The starting design is an 89-residue minibinder that lays two helices against its target, an AlpA family transcriptional regulator from Rhodospirillales (possibly one domain of it).

Target sequence: MELDMPHMTRQTLIEEYPVPKTRPGLRRWIKKLGFPKPVYAHSNLPLWSPEAVEEWFESRSAYRFDAGRVTHAKDKG

Starting design: PPFEDLPEEEQKKRRKQLAQAVMLLNELADEIKSTLKEKGKLSREEALFGLEVADELEGIIDAIGMGKYSEKPKKVIKEIKKEVKKYIQ

Predicted complex (target, then binder):
């Protein structure tokens, strides 16, 4: 076993996660939604960390819980 | 083949993907609602971005292939598109 958590190619990324299938779409999510940037191996092969992608999706869920708690606390007057 | 007839591992994968897409959809909806509450309107730029993301999410959800289980998220997408289009004219 050479890698425990191998970085993903673009093809693996779009197969495993609900992200845009096109390079312009992924670039847009990186720039505007903070989607994780790839690292480049062997000159021009973009690779994504599964951990970074999982964390990105999880932060969306955590943000919702935070917003709900803050809104609820403010409404107690 | 119908989602119900897929191997259990494929069903689990698609459920996770749909849940992740729904989290993004809810975030988009919340962002739009928060902006409308604070400013009373969306700028043209905000509306165009919202429409673009909603279109992307619709295509993503269709590609996941969960049939009837995608009906609620797609209905929310339709409502988001309807709302943001008010500000693109």
């Amino acid at each position: 076993m050479e890698l425990d958590m191998p970085h993903m190619t673009r093809q693996t990324l779009i197969e495993e996660y609900p992200v845009p299938k096109t390079r312009p779409g992924l670039r847009r999510w990186i720039k505007k939604l903070g989607f994780p940037k790839p690292v480049y191996a062997h000159s021009n092969l973009p690779l994504w960390s599964p951990e970074a992608v999982e964390e990105w999706f999880e932060s969306r869920s955590a943000y919702r819980f935070d917003a709900g708690r803050v809104t609820h606390a403010k409404d107690k007057g | 083949p119908p989602f119900e007839d897929l191997p259990e591992e494929e069903q689990k994968k698609r459920r996770k993907q749909l849940a992740q897409a729904v989290m993004l959809l809810n975030e988009l909806a919340d962002e739009i609602k928060s902006t409308l509450k604070e400013k009373g309107k969306l700028s043209r730029e905000e509306a165009l971005f919202g429409l673009e993301v909603a279109d992307e999410l619709e295509g993503i959800i269709d590609a996941i292939g969960m049939g009837k289980y995608s009906e609620k998220p797609k209905k929310v997408i339709k409502e988001i598109k309807k709302e943001v289009k008010k500000y693109i004219q």

On binder helix 1, K13, K16 and E27 form salt bridges with the target's E16, E54 and R60, respectively, while K13 and Q17 hydrogen-bond to its backbone. Binder Q20 and A21 rest on target P18, and binder L24 meets the target's W29, W56 and F57. On helix 2, E52 and E56 pair with target R28, F49 lies against target K32 and L33, and L57 and I60 cover target W29. All structures and outcomes here are computed by prediction, and none has been checked by experiment.

Each mutant is built on the reference, the best design up to that point, and compared with it. Substitutions always refer to the binder.

With K13→R, in helix 1, predicted affinity falls. Arginine keeps the salt bridge and packing with target E16 and the hydrogen bond to the backbone of target E15. The contacts therefore do not explain the loss, and lysine stays.

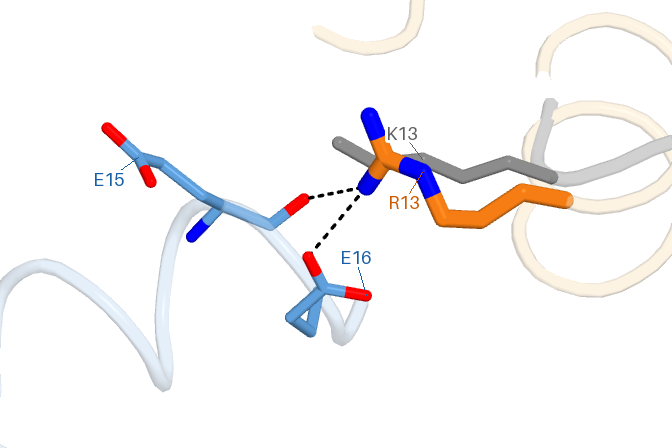
K13→R beside target E15 and E16, with the old side chain in gray, the new one in orange and target residues in blue. Dashes in these pictures mark polar contacts in a single prediction; the text counts only contacts that most of the models share.

E56→R, in helix 2, is computed to be strongly unfavorable. The glutamate forms a salt bridge with target R28 and a hydrogen bond with target W29, whereas the mutant cannot be placed reliably on the target. A likely cause is that one positive charge now faces another.

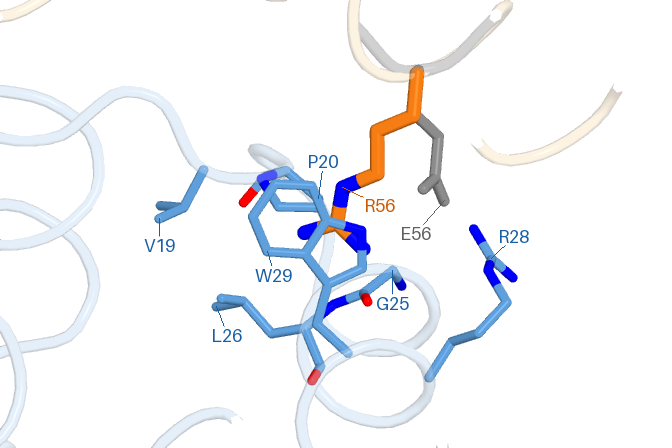
E56→R laid onto the reference pose, near target P20, R28 and W29.

The helix 2 mutant F49→M scores below the reference. Phenylalanine lies against target K32 and L33, and with methionine the binding mode becomes uncertain. A flexible chain may cover this patch less well than a broad, rigid ring.

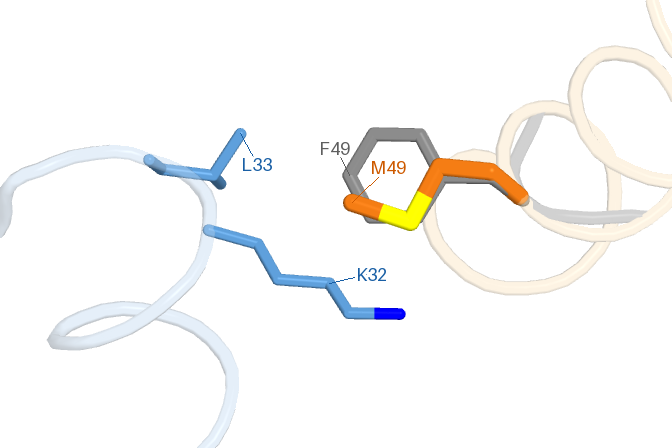
F49→M overlaid on the reference pose, with target K32 and L33.

Predicted affinity falls sharply with E56→L, and no dependable pose emerges. Leucine brings no positive charge to target R28, but it can neither pair with that residue nor accept a hydrogen bond from target W29. This suggests that losing the carboxylate is costly even without repulsion.

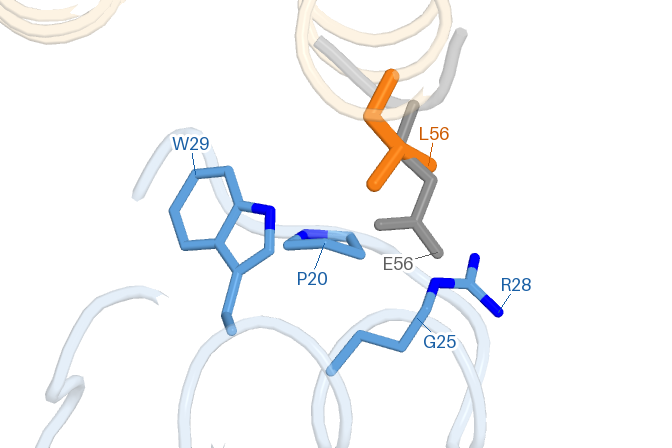
E56→L among target P20, G25, R28 and W29.

The double mutant K13→I/I60→R is far inferior by the score, and its position on the target is unresolved. It removes the charge that pairs with target E16 and introduces one where I60, in helix 2, nestles against target P18, V19, P20 and W29. Either could do harm, and their effects cannot be separated.

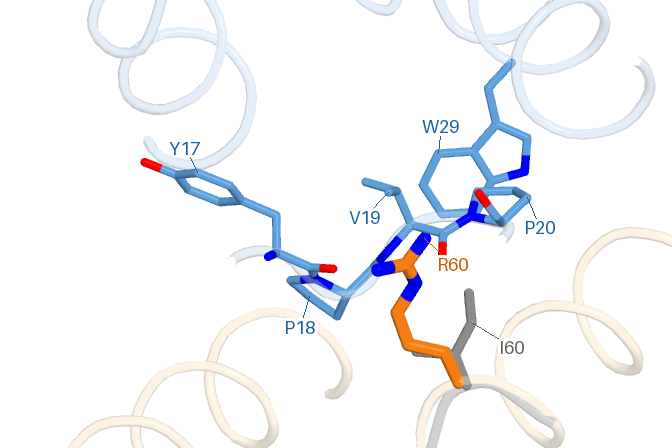
I60→R laid onto the reference pose, facing target P18, V19, P20 and W29.

E56→K scores far below the reference, again without a trustworthy pose. Like arginine, lysine sets a positive charge where glutamate pairs with target R28. The three replacements together point to a need for an acidic group here.

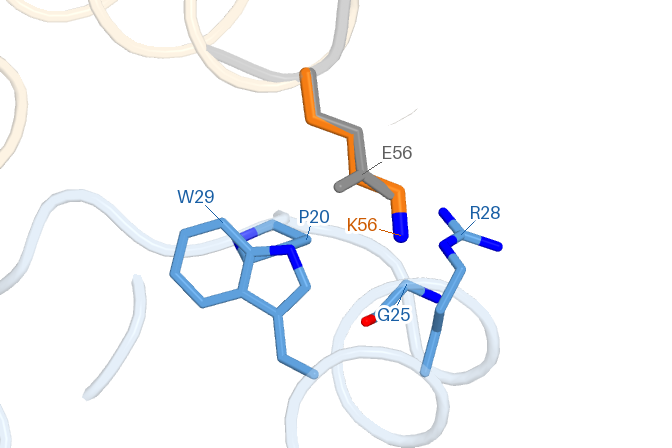
E56→K superimposed on the reference pose, near target R28 and W29.

For K13→A, predicted affinity falls steeply and the docking is uncertain. A methyl group cannot reproduce lysine's bonds to target E16 and the E15 backbone. Since arginine costs less, a long, positive side chain appears to matter here, with lysine the better fit.

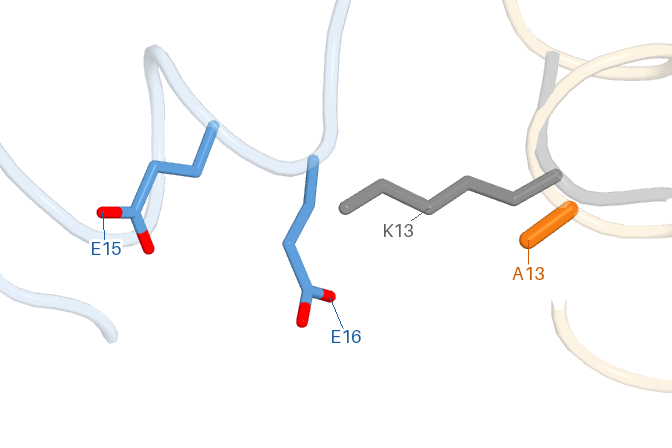
K13→A next to target E15 and E16.

K33→E/V53→M is computed to be favorable and becomes the reference. Position 33, in helix 1, has no lasting target contact before or after. In helix 2, V53 has none either, but the longer methionine reaches target W29 and L33. The binder shifts, bringing its N26 and D30 to target R64 and its E56 against target P20. It gives up the hydrogen bond from K13 to target E15 and the packing of A21 on target P18 and F49 on target L33. The added nonpolar contact is a plausible source of the gain, although neither substitution is tested alone.

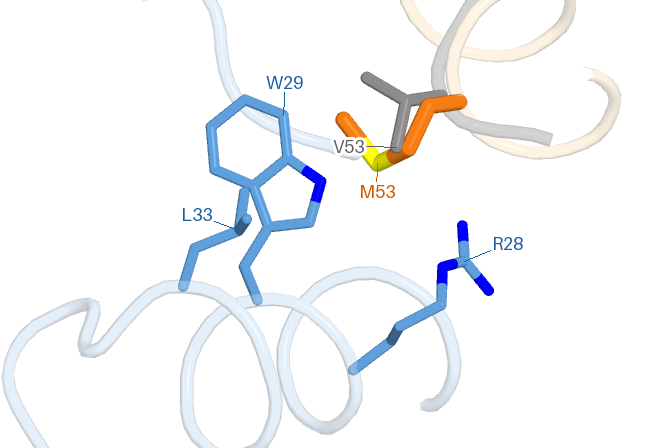
V53→M with target R28, W29 and L33.

L24→Y, in helix 1, scores far below this new reference. Leucine fits against the aromatic cluster of target W29, W56 and F57, while the tyrosine mutant has no reliable placement. Its larger ring and polar hydroxyl may be hard to accommodate there.

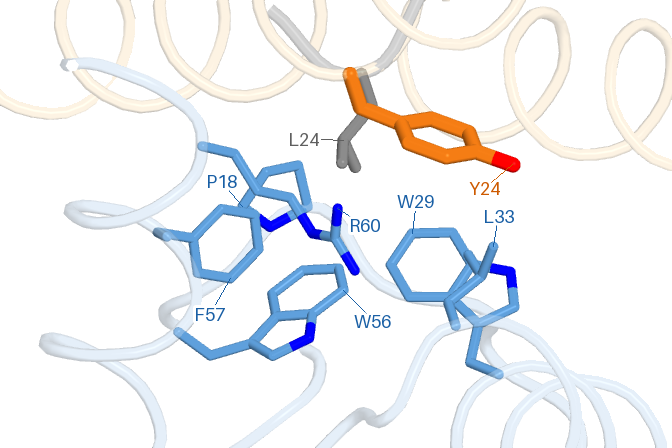
L24→Y laid onto the reference pose, beside target W29, W56 and F57.

Predicted affinity rises with Q20→R, which is carried forward. Arginine retains glutamine's packing on target P18 and F57 and adds salt bridges to target E54 and E58. It seems to suit both parts of the site, with a long stem for the rings and a charged tip for the acids. As the pose adjusts, binder M23 meets target F57 and R60, while binder K16, L24 and N26 lose their contacts with target E54, F57 and R64, respectively.

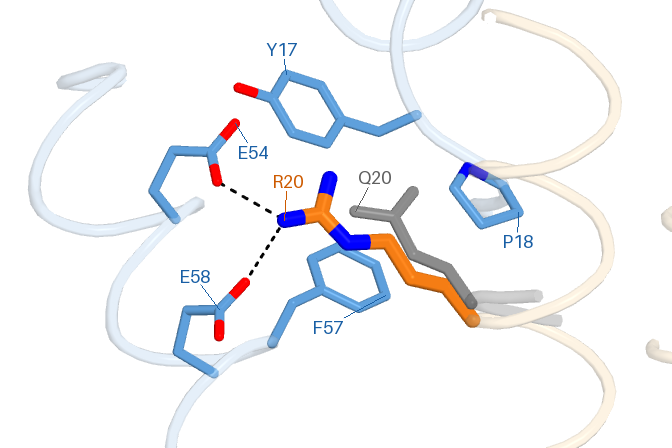
Q20→R with target P18, E54, F57 and E58.

A19→T/F49→L is inferior by the score and is not kept. In helix 1, A19 has no steady contact, and threonine only grazes target F65. Leucine at 49 brushes target R28 in place of the ring's packing on target K32, and binder M23 loses target F57. The result agrees with a preference for phenylalanine at 49, but the threonine may also contribute.

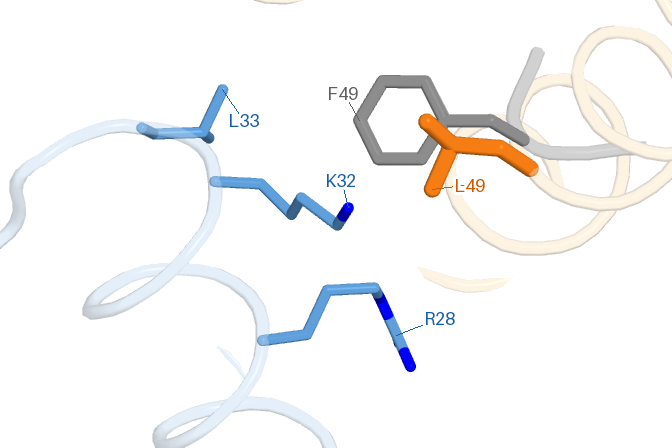
F49→L near target R28, K32 and L33.

Q17→M, in helix 1, scores about level with the reference, which stays. Glutamine hydrogen-bonds to the backbone of target E15 and E16 and touches target P18, whereas methionine packs along target E15, E16 and Y17. The pose moves, bringing binder E31 and F49 onto target F65 but parting binder R20 from target E58 and binder M23 from target S61. The gains and losses apparently cancel.

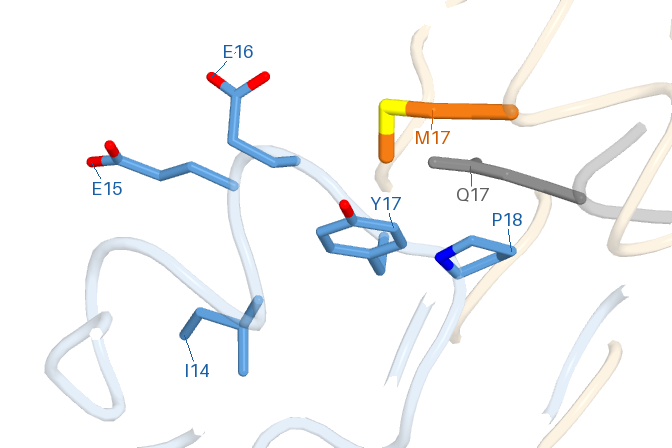
Q17→M along target E15, E16, Y17 and P18.

E56→D is superior by the score and becomes the reference. Aspartate preserves the salt bridge to target R28, the hydrogen bond to target W29 and the contact with target P20. It no longer packs on W29, which binder L57 now does. The shorter acid may supply the charge missing from the other replacements while letting its nonpolar neighbor settle against the tryptophan.

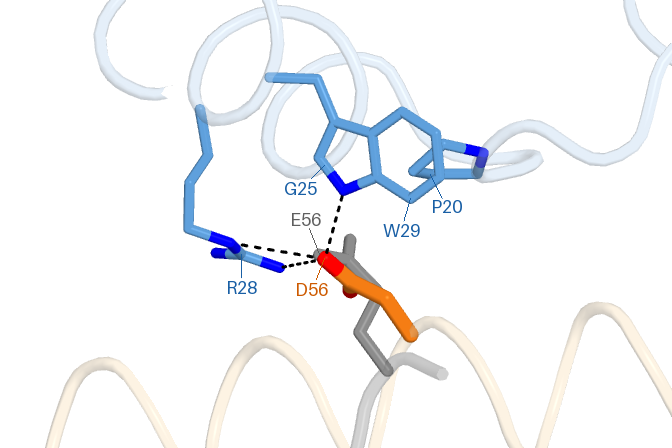
E56→D among target P20, G25, R28 and W29.

On this background, Q17→M again leaves predicted affinity essentially unchanged. Methionine trades the backbone hydrogen bonds for packing on target E16 and Y17, and keeps the contact with target P18. Either kind of interaction seems adequate, and glutamine is retained.

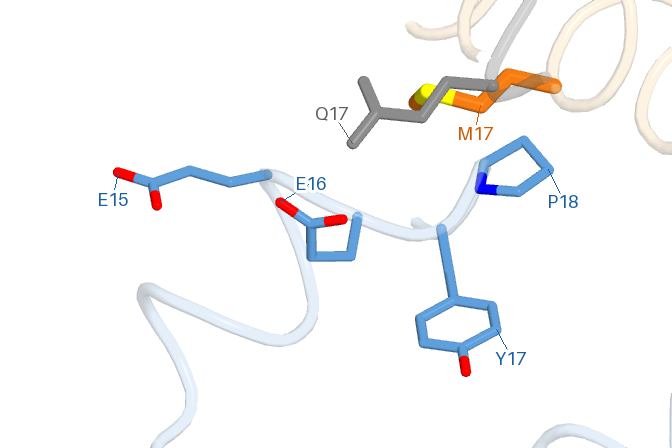
Q17→M in the D56 background, with target E15, E16, Y17 and P18.

A63→S, in helix 2, is computed to be neutral and is not adopted. Both residues make only glancing contact with target K21, so the added hydroxyl probably has little to act on.

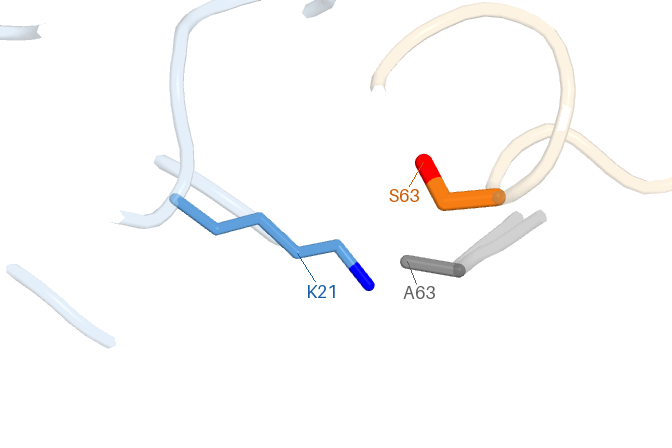
A63→S beside target K21.

L24→R/L57→V is computed to be highly unfavorable, and the mutant has no well-defined pose. Both leucines rest on target W29, and L24 also touches target W56. Arginine brings a charge into this nonpolar region and valine shortens the reach to it, though the share due to each is unknown.

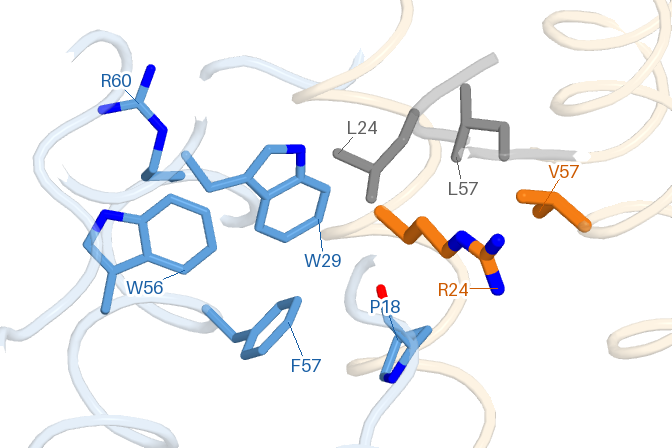
L24→R/L57→V with target P18, W29, W56, F57 and R60.

The best design overall carries Q20→R/K33→E/V53→M/E56→D. It scores far above the starting design, and its interface is predicted with confidence.

Final design: PPFEDLPEEEQKKRRKQLARAVMLLNELADEIESTLKEKGKLSREEALFGLEMADDLEGIIDAIGMGKYSEKPKKVIKEIKKEVKKYIQ

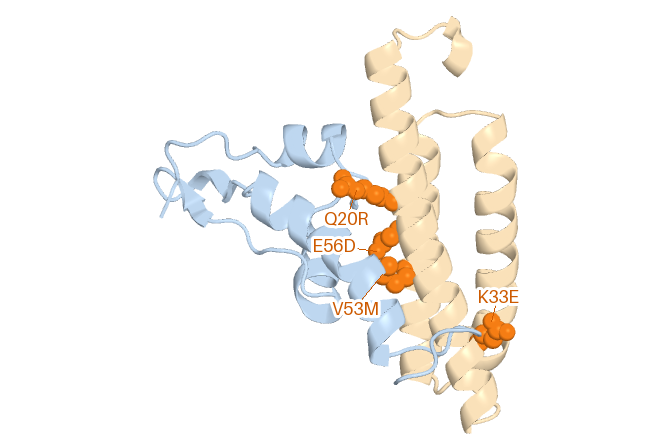
The final complex, with the target in pale blue, the binder in pale orange and the side chains that differ from the start as orange spheres.

For this target, the predictions favor a nonpolar center bordered by complementary charges. Binder L24, M53, L57 and I60 gather around target W29, with M53 extending to target L33 and I60 to the target's P18–P20 loop. Phenylalanine is the preferred residue at binder position 49, against target R28 and K32. Position 56 calls for an acid, aspartate ahead of glutamate, to engage target R28 and W29. On helix 1, the predictions favor lysine at 13 for target E16 and arginine at 20 for target E54 and E58. Binder E27 pairs with target R60 and R64, although it is never varied. Position 17 accepts glutamine or methionine, and position 63 alanine or serine.

The changes to avoid, by these predictions, are a basic or nonpolar residue at 56, loss of the lysine at 13, tyrosine at 24 and methionine at 49. Arginine at 24 or 60, valine at 57 and leucine at 49 also look unpromising, but that evidence comes only from double mutants.